Side-chain substitutions in a minibinder against a KTSC domain-containing protein

The target is a KTSC domain-containing protein, represented by this sequence: MPLASTPASLSAAQARAESIGYLALAYTGKRLLLQIRHSATGHYIGTADDDGPVSRESVEYFRSHQAANHALTTGRWQQRLEP

The starting minibinder has 83 residues: RRHRRLGPPTAEDEARIDRAARIAFEKASDFIRRKRAEGDPAAIRRAVQLSVRATREFREVIATDADEAVDIFEDFGEEVEAL

Structure prediction before any mutation:
Amino acid sequence: MPLASTPASLSAAQARAESIGYLALAYTGKRLLLQIRHSATGHYIGTADDDGPVSRESVEYFRSHQAANHALTTGRWQQRLEP
Amino acid sequence: RRHRRLGPPTAEDEARIDRAARIAFEKASDFIRRKRAEGDPAAIRRAVQLSVRATREFREVIATDADEAVDIFEDFGEEVEAL
């Protein structure tokens, strides 16, 4: 039976605290979860709703989904401050 | 409130952290919505910067110091109120 490794795994509270797109909130009023999105330029950390992409939250574009996901989970990405 | 117990968070710790985070991020969301309606992008940028800092600080301590994690979110909420 697996036991959660608290030092090595993120808690539910940490995941929740790090989970929303602040530009989406600031400029559309929507609380949307961060996710990995893909455009012609590359992968990025952003948000979407039922109508499609809403915001690009990261300054960086990443060369792969794995690179973007690693950045998201480690916090090693820069939050854009303007749309 | 300043009593420190180091180590991985317990379920009770996670609940305390989640509550503090919800309160603080609700304050930030309300502030951002008001400043969006007022057309004050500088205030929005400051609130986003505080949110990003709080999230980063929280990530650094959650594995070992749940009391500090709660303090980070309570302080973040107070900083938003002071904007």

The site centres on a largely helical stretch of the target, from Ala12 to Thr28, together with loop residues Arg31 and Gln79 to Glu82. Binder helix 1 runs past target Arg16, Ala17, Leu25 and Ala26, while helix 2 faces target Gln14, Glu18 and Leu81. Both helices meet target Tyr22.

All structures and binding effects here come from computational prediction, and none has been measured. Each step alters the baseline, the best design so far, and is judged against it. Residues belong to the binder unless identified as the target's.

1. Asp18 to Ala and Phe25 to Tyr both alter helix 1. Asp18 forms a salt bridge with target Arg16, and Phe25 rests against target Ala17 and Tyr22. The variant is predicted to bind worse, and the starting design remains the baseline. No reliable model of the complex emerges, but losing the charge pair or burying a hydroxyl could each be costly.

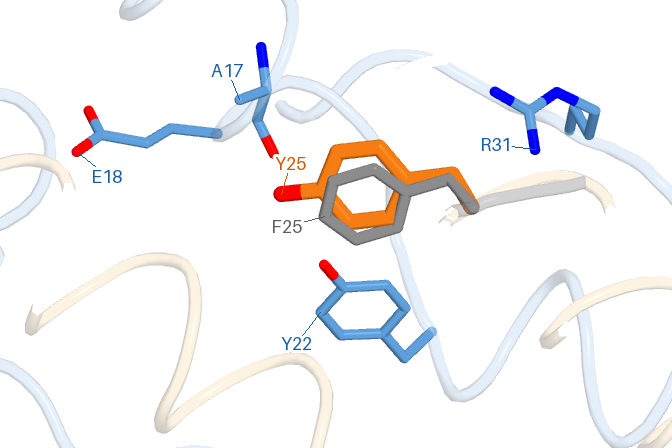
Phe25 to Tyr, overlaid on the baseline pose near target Ala17, Glu18, Tyr22 and Arg31, with the old side chain gray, the new one orange and target residues blue. Only one of the repeated predictions is pictured each time, with dashes for its possible hydrogen bonds; some don't hold up in repeat predictions, and the text doesn't count them.

2. Ile32 to Phe changes a helix 1 contact with target Leu25 and Ala26, and Phe73 to Trp changes a helix 3 residue with no consistent target contact. The result is expected to be a much stronger binder and becomes the baseline. Phe32 keeps the same partners, and Trp73 grazes target Ala17 and Tyr22. Nearby, Arg36 gains a hydrogen bond to the backbone of target Ala26, and Ile44 meets target Tyr27. The larger rings may fill the interface better, although their contributions cannot be separated.

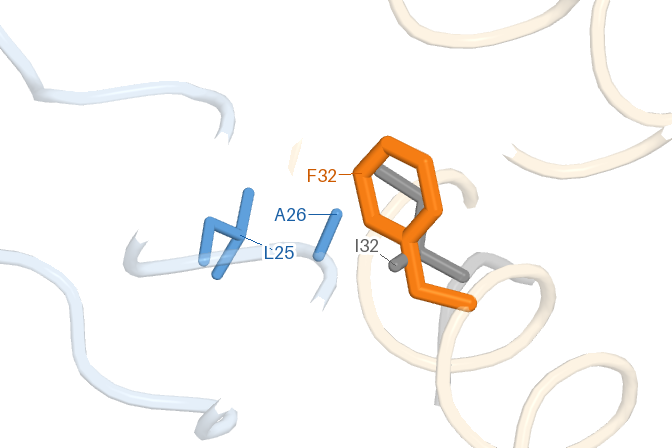
Ile32 to Phe, beside target Leu25 and Ala26.

3. Phe32 to Val is combined with Ser51 to Leu and Thr55 to Ala in helix 2. Phe32 covers target Leu25 and Ala26, Ser51 touches target Tyr22, and Thr55 hydrogen-bonds to that tyrosine while contacting target Glu18. These substitutions are expected to hurt greatly and are dropped. The binder cannot be placed with confidence; a smaller side chain at 32 and removal of the Thr55 hydroxyl are both plausible causes.

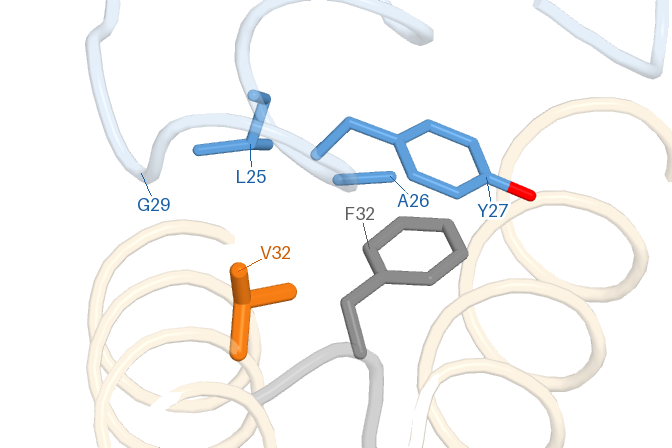
Phe32 to Val, with target Leu25, Ala26, Tyr27 and Gly29.

4. This step makes Ala21 to Val and Glu26 to Asp in helix 1, plus Ser51 to Gln. Of the old residues, only Ser51 has a steady partner, target Tyr22. The variant is predicted to bind better, and all three substitutions carry forward. Val21 reaches target Arg16 and Ala17, Asp26 forms a salt bridge with target Arg31, and Gln51 stays on target Tyr22, now joined by Val52. Extra nonpolar contact and the new charge pair may both contribute.

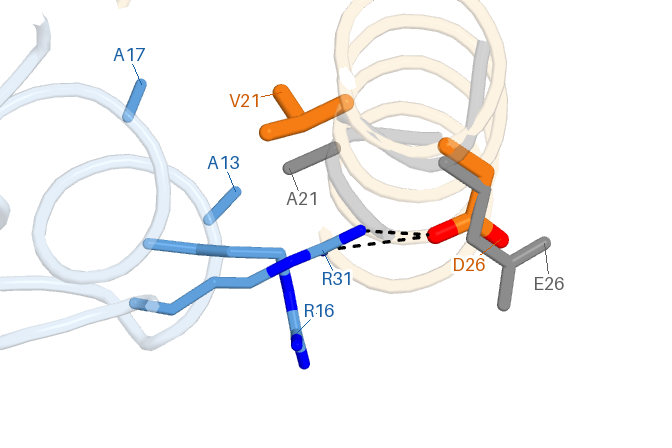
Ala21 to Val and Glu26 to Asp, with target Ala13, Arg16, Ala17 and Arg31.

5. Asp18 to Phe replaces the partner of target Arg16, while Phe58 to Ile replaces a helix 2 ring lying over target Ala13, Gln14 and Ala17. A much weaker binder is expected, so the baseline stands. The bound geometry is uncertain, but phenylalanine cannot form a salt bridge, and isoleucine probably covers less of the target helix.

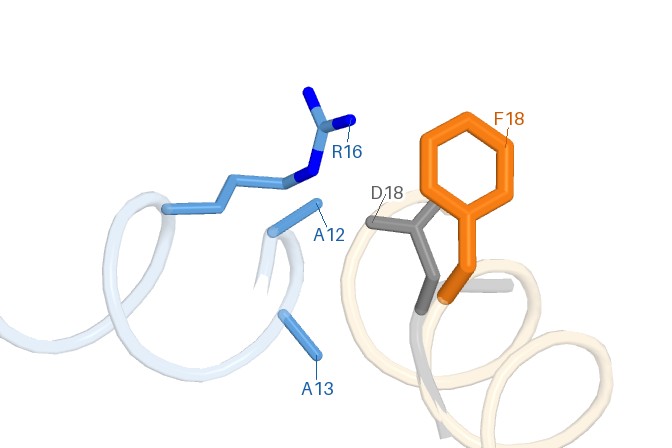
Asp18 to Phe, superimposed on the baseline pose near target Ala12, Ala13 and Arg16.

6. Asp18 to Phe is now paired with Val52 to Lys. Asp18 pairs with target Arg16, and Val52, in helix 2, sits against target Tyr22 and Gln79. This design is predicted to bind far worse and is set aside. It has no dependable pose. Beyond the missing acid, a charged lysine may be poorly suited to a packed position beside the tyrosine.

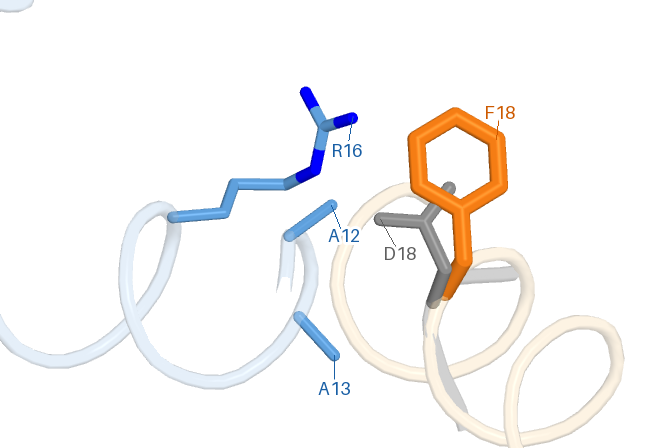
Target Ala12, Ala13 and Arg16 around Asp18 to Phe, with the variant laid over the baseline pose.

7. Arg36 to Val in helix 1 accompanies Gln49 to Asn in helix 2. Arg36 hydrogen-bonds to the backbone of target Ala26 and leans on target Tyr27, while Gln49 contacts target Leu81. The pair is expected to hurt substantially, and neither is kept. Val36 still meets the tyrosine but loses the hydrogen bond, and Asn49 only brushes the leucine. The shorter side chains appear to lack the necessary reach, and valine also lacks a donor group.

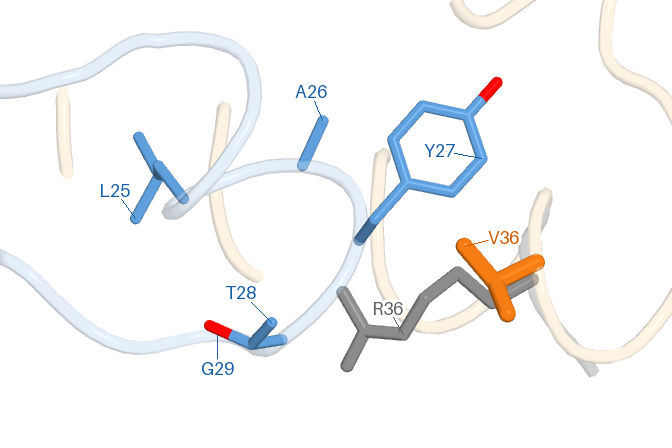
Arg36 to Val, alongside target Leu25 through Gly29.

8. The substitutions are Ser29 to Asp, Ile44 to Val and Thr55 to Val. Ser29, in helix 1, lightly touches target Leu25 and Arg31; in helix 2, Ile44 meets target Tyr27, and Thr55 contacts target Glu18 and Tyr22. Binding is predicted to be much worse, leaving the baseline unchanged. Asp29 lies against target Leu25, and both valines retain their neighbours, but the hydrogen bond to target Tyr22 disappears. That loss, or a charge pressed against leucine, could explain the result.

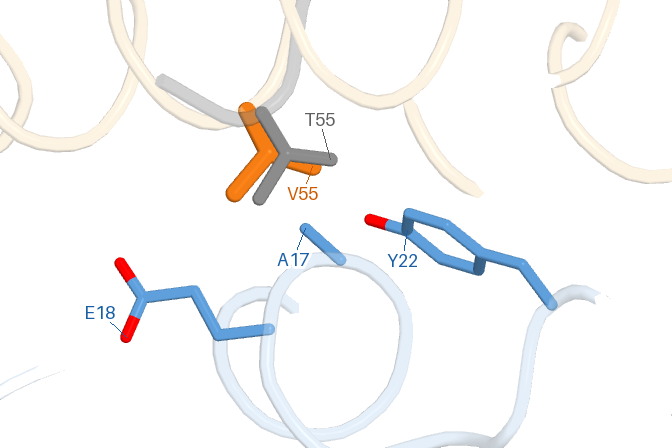
Thr55 to Val, with target Ala17, Glu18 and Tyr22.

9. Arg22 to Leu, Phe25 to Tyr and Ile44 to Phe come together. Arg22, in helix 1, lies near the like charge of target Arg16; Phe25 contacts target Ala17, Ile20 and Tyr22; and Ile44 touches target Tyr27. The variant is expected to be a far weaker binder and is discarded. Leu22 skims target Arg16 and Arg31, and Phe44 stays on target Tyr27. Tyr25 keeps target Ile20 and hydrogen-bonds to the backbone of target Ala17, but leaves target Tyr22, while Val21 loses target Ala17. Accommodating the hydroxyl may disturb packing enough to outweigh any relief from charge repulsion.

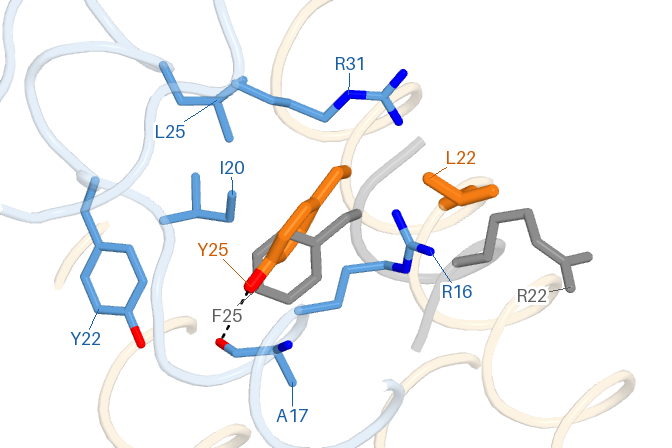
Phe25 to Tyr and Arg22 to Leu, among target Arg16, Ala17, Ile20, Tyr22, Leu25 and Arg31.

10. Val21 to Asn and Phe58 to Tyr add polar groups around target Ala17, which both old residues touch. Val21 also contacts target Arg16, and Phe58 target Ala13 and Gln14. The changes are expected to hurt and are not retained. Asn21 hydrogen-bonds to the backbone of target Ala17. Tyr58 trades its old neighbours for target Glu18 and a hydrogen bond to target Arg16, and Ile62 loses target Gln14. The new hydrogen bonds apparently do not repay the lost packing.

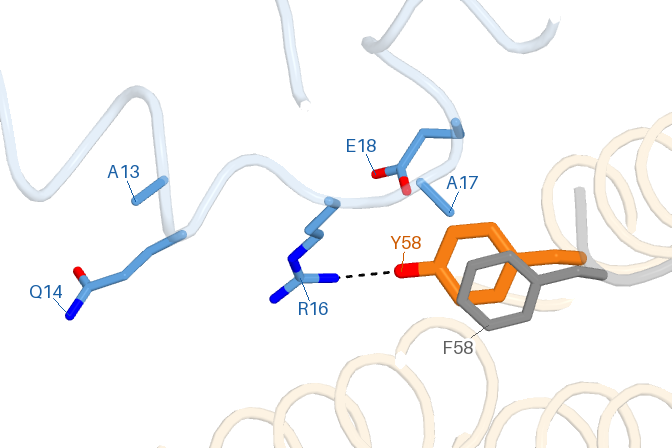
Phe58 to Tyr, with target Ala13, Gln14, Arg16, Ala17 and Glu18.

11. Helix 2 receives Val48 to Leu, Gln51 to Leu and Thr55 to Ala. Val48 contacts target Leu81, Gln51 target Tyr22, and Thr55 target Glu18 and Tyr22. The design is predicted to bind much worse, so the baseline holds. Its placement is too uncertain to assign contacts. Alanine cannot supply threonine's hydrogen bond to the tyrosine, and crowding by the leucines is also possible.

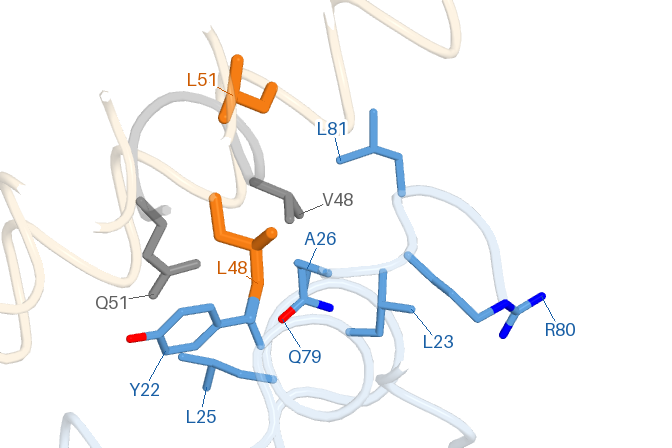
Val48 to Leu and Gln51 to Leu, with target Tyr22, Leu23, Leu25, Ala26 and Gln79 through Leu81.

12. Phe32 to Leu and Ile44 to Pro act on adjoining patches: Phe32 covers target Leu25 and Ala26, and Ile44 target Tyr27. A far weaker binder is expected, and both are dropped. Leu32 retains only target Ala26, while Pro44 touches target Ala26 and Tyr27. Arg36 moves its hydrogen bond to the backbone of target Tyr27 and stops packing there, Ser29 and Arg33 reach target Gly29, and Phe25 loses target Tyr22. This suggests a shifted helix 1, perhaps from removing the ring or from proline distorting helix 2.

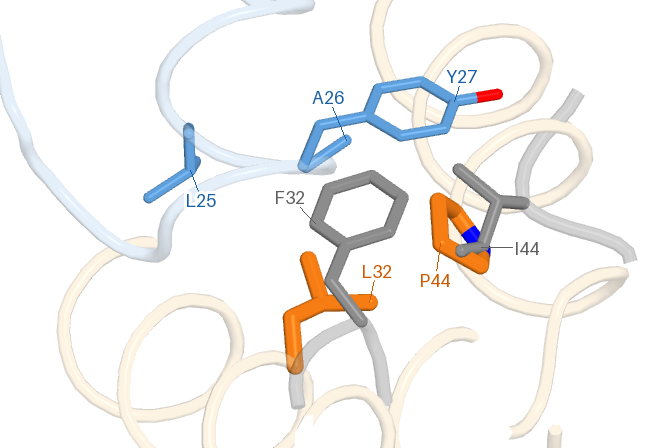
Phe32 to Leu and Ile44 to Pro, beside target Leu25, Ala26 and Tyr27.

13. Asp18 to Gly, Ile44 to Ser and Gln49 to Thr replace the partners of target Arg16, Tyr27 and Leu81, respectively. Together they are expected to hurt severely, and none carries forward. Modelling gives no trustworthy complex. Three separate contacts are probably weakened at once, and glycine may also destabilize helix 1.

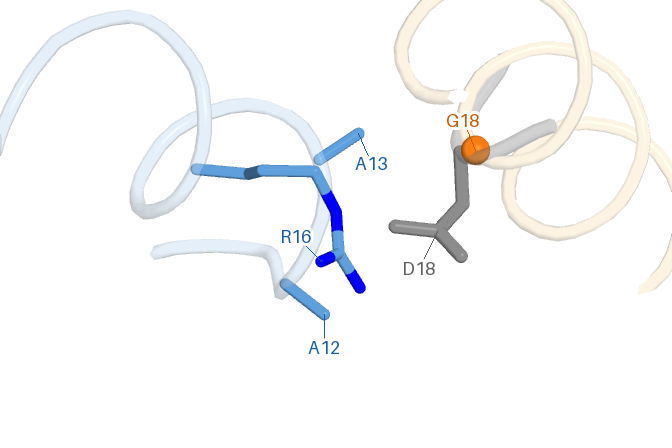
Asp18 to Gly, overlaid on the baseline pose with target Ala12, Ala13 and Arg16.

14. Asp18 to Arg reverses the charge facing target Arg16, and Ile62 to Val shortens a loop residue touching target Gln14. The variant is predicted to bind far worse and is not adopted. No clear binding arrangement is found. Repulsion between the arginines is a reasonable explanation, though the loop change may contribute.

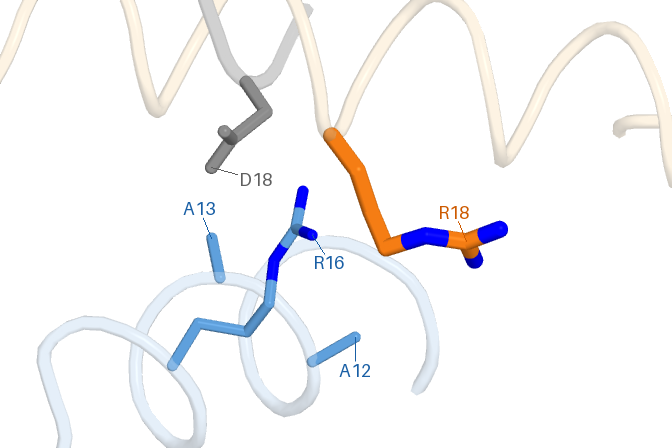
Asp18 to Arg, near target Ala12, Ala13 and Arg16.

15. Arg45 to Phe and Gln51 to Leu make helix 2 more hydrophobic. Arg45 lies against target Leu81 and Glu82, forming a salt bridge with the latter, and Gln51 touches target Tyr22. This variant is expected to be a stronger binder and becomes the baseline. Both new residues keep those neighbours, without the salt bridge. Phe25 gains contact with target Leu25, and Arg36 adds a hydrogen bond to that residue's backbone. Better nonpolar packing plausibly outweighs the lost charge pair. Leu51 also appears in steps 3 and 11, which suggests that its companions there account for those losses.

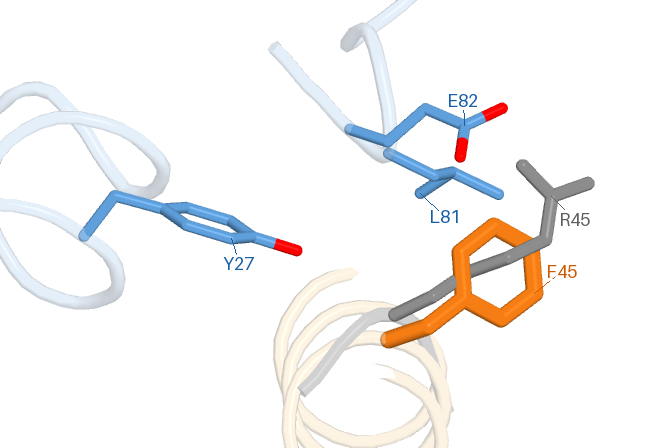
Arg45 to Phe, with target Tyr27, Leu81 and Glu82.

16. Phe32 to Leu, Gln49 to Lys and Leu51 to Tyr are made together. Phe32 covers target Leu25 and Ala26, Gln49 meets target Leu81, and Leu51 target Tyr22. Much worse binding is predicted, and the baseline stays. Leu32 keeps both partners and joins Tyr51 on target Tyr22, while Lys49 makes no lasting contact. Helix 2 gains contacts elsewhere, but Val21 and Arg22 stop packing against target Arg16, and Phe25 leaves target Ala17. The binder may tilt at the expense of helix 1.

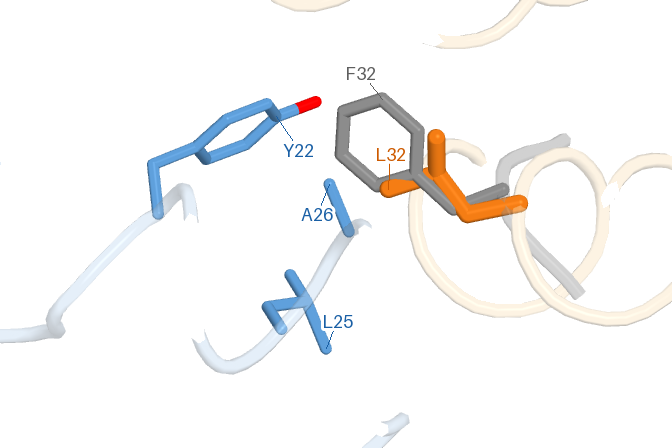
Phe32 to Leu, with target Tyr22, Leu25 and Ala26.

The best design overall comes from step 15 and is predicted to bind far better than the start. It carries Ala21 to Val, Glu26 to Asp, Ile32 to Phe, Arg45 to Phe, Ser51 to Leu and Phe73 to Trp.

Its sequence is: RRHRRLGPPTAEDEARIDRAVRIAFDKASDFFRRKRAEGDPAAIFRAVQLLVRATREFREVIATDADEAVDIWEDFGEEVEAL

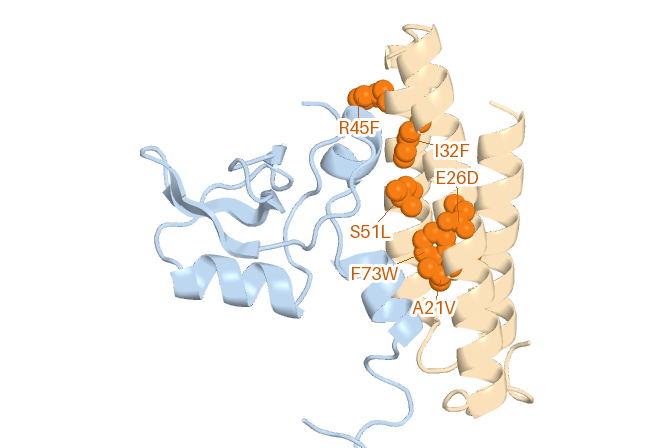
The whole final complex, with the target pale blue, the binder pale orange and side chains that differ from the start shown as orange spheres.

Because every step changes several residues, preferences at single positions are inferences. The predictions favor a broad nonpolar face: Val21, Phe25, Phe58 and Trp73 around target Ala17; Leu51 and Val52 on target Tyr22; Phe32 over target Leu25 and Ala26; Ile44 on target Tyr27; and Phe45 and Val48, alongside Gln49, on target Leu81. They also favor specific polar partners: aspartates at 18 and 26 for target Arg16 and Arg31, Arg36 for the target backbone, and the Thr55 hydroxyl for target Tyr22.

The predictions disfavor designs that remove the acid at 18, shrink Phe32 or Arg36, lose the hydroxyl at 55, add one to the rings at 25 or 58, or put lysine at 49 or 52. On this target, a new hydrogen bond is not expected to help when it comes at the cost of existing nonpolar packing.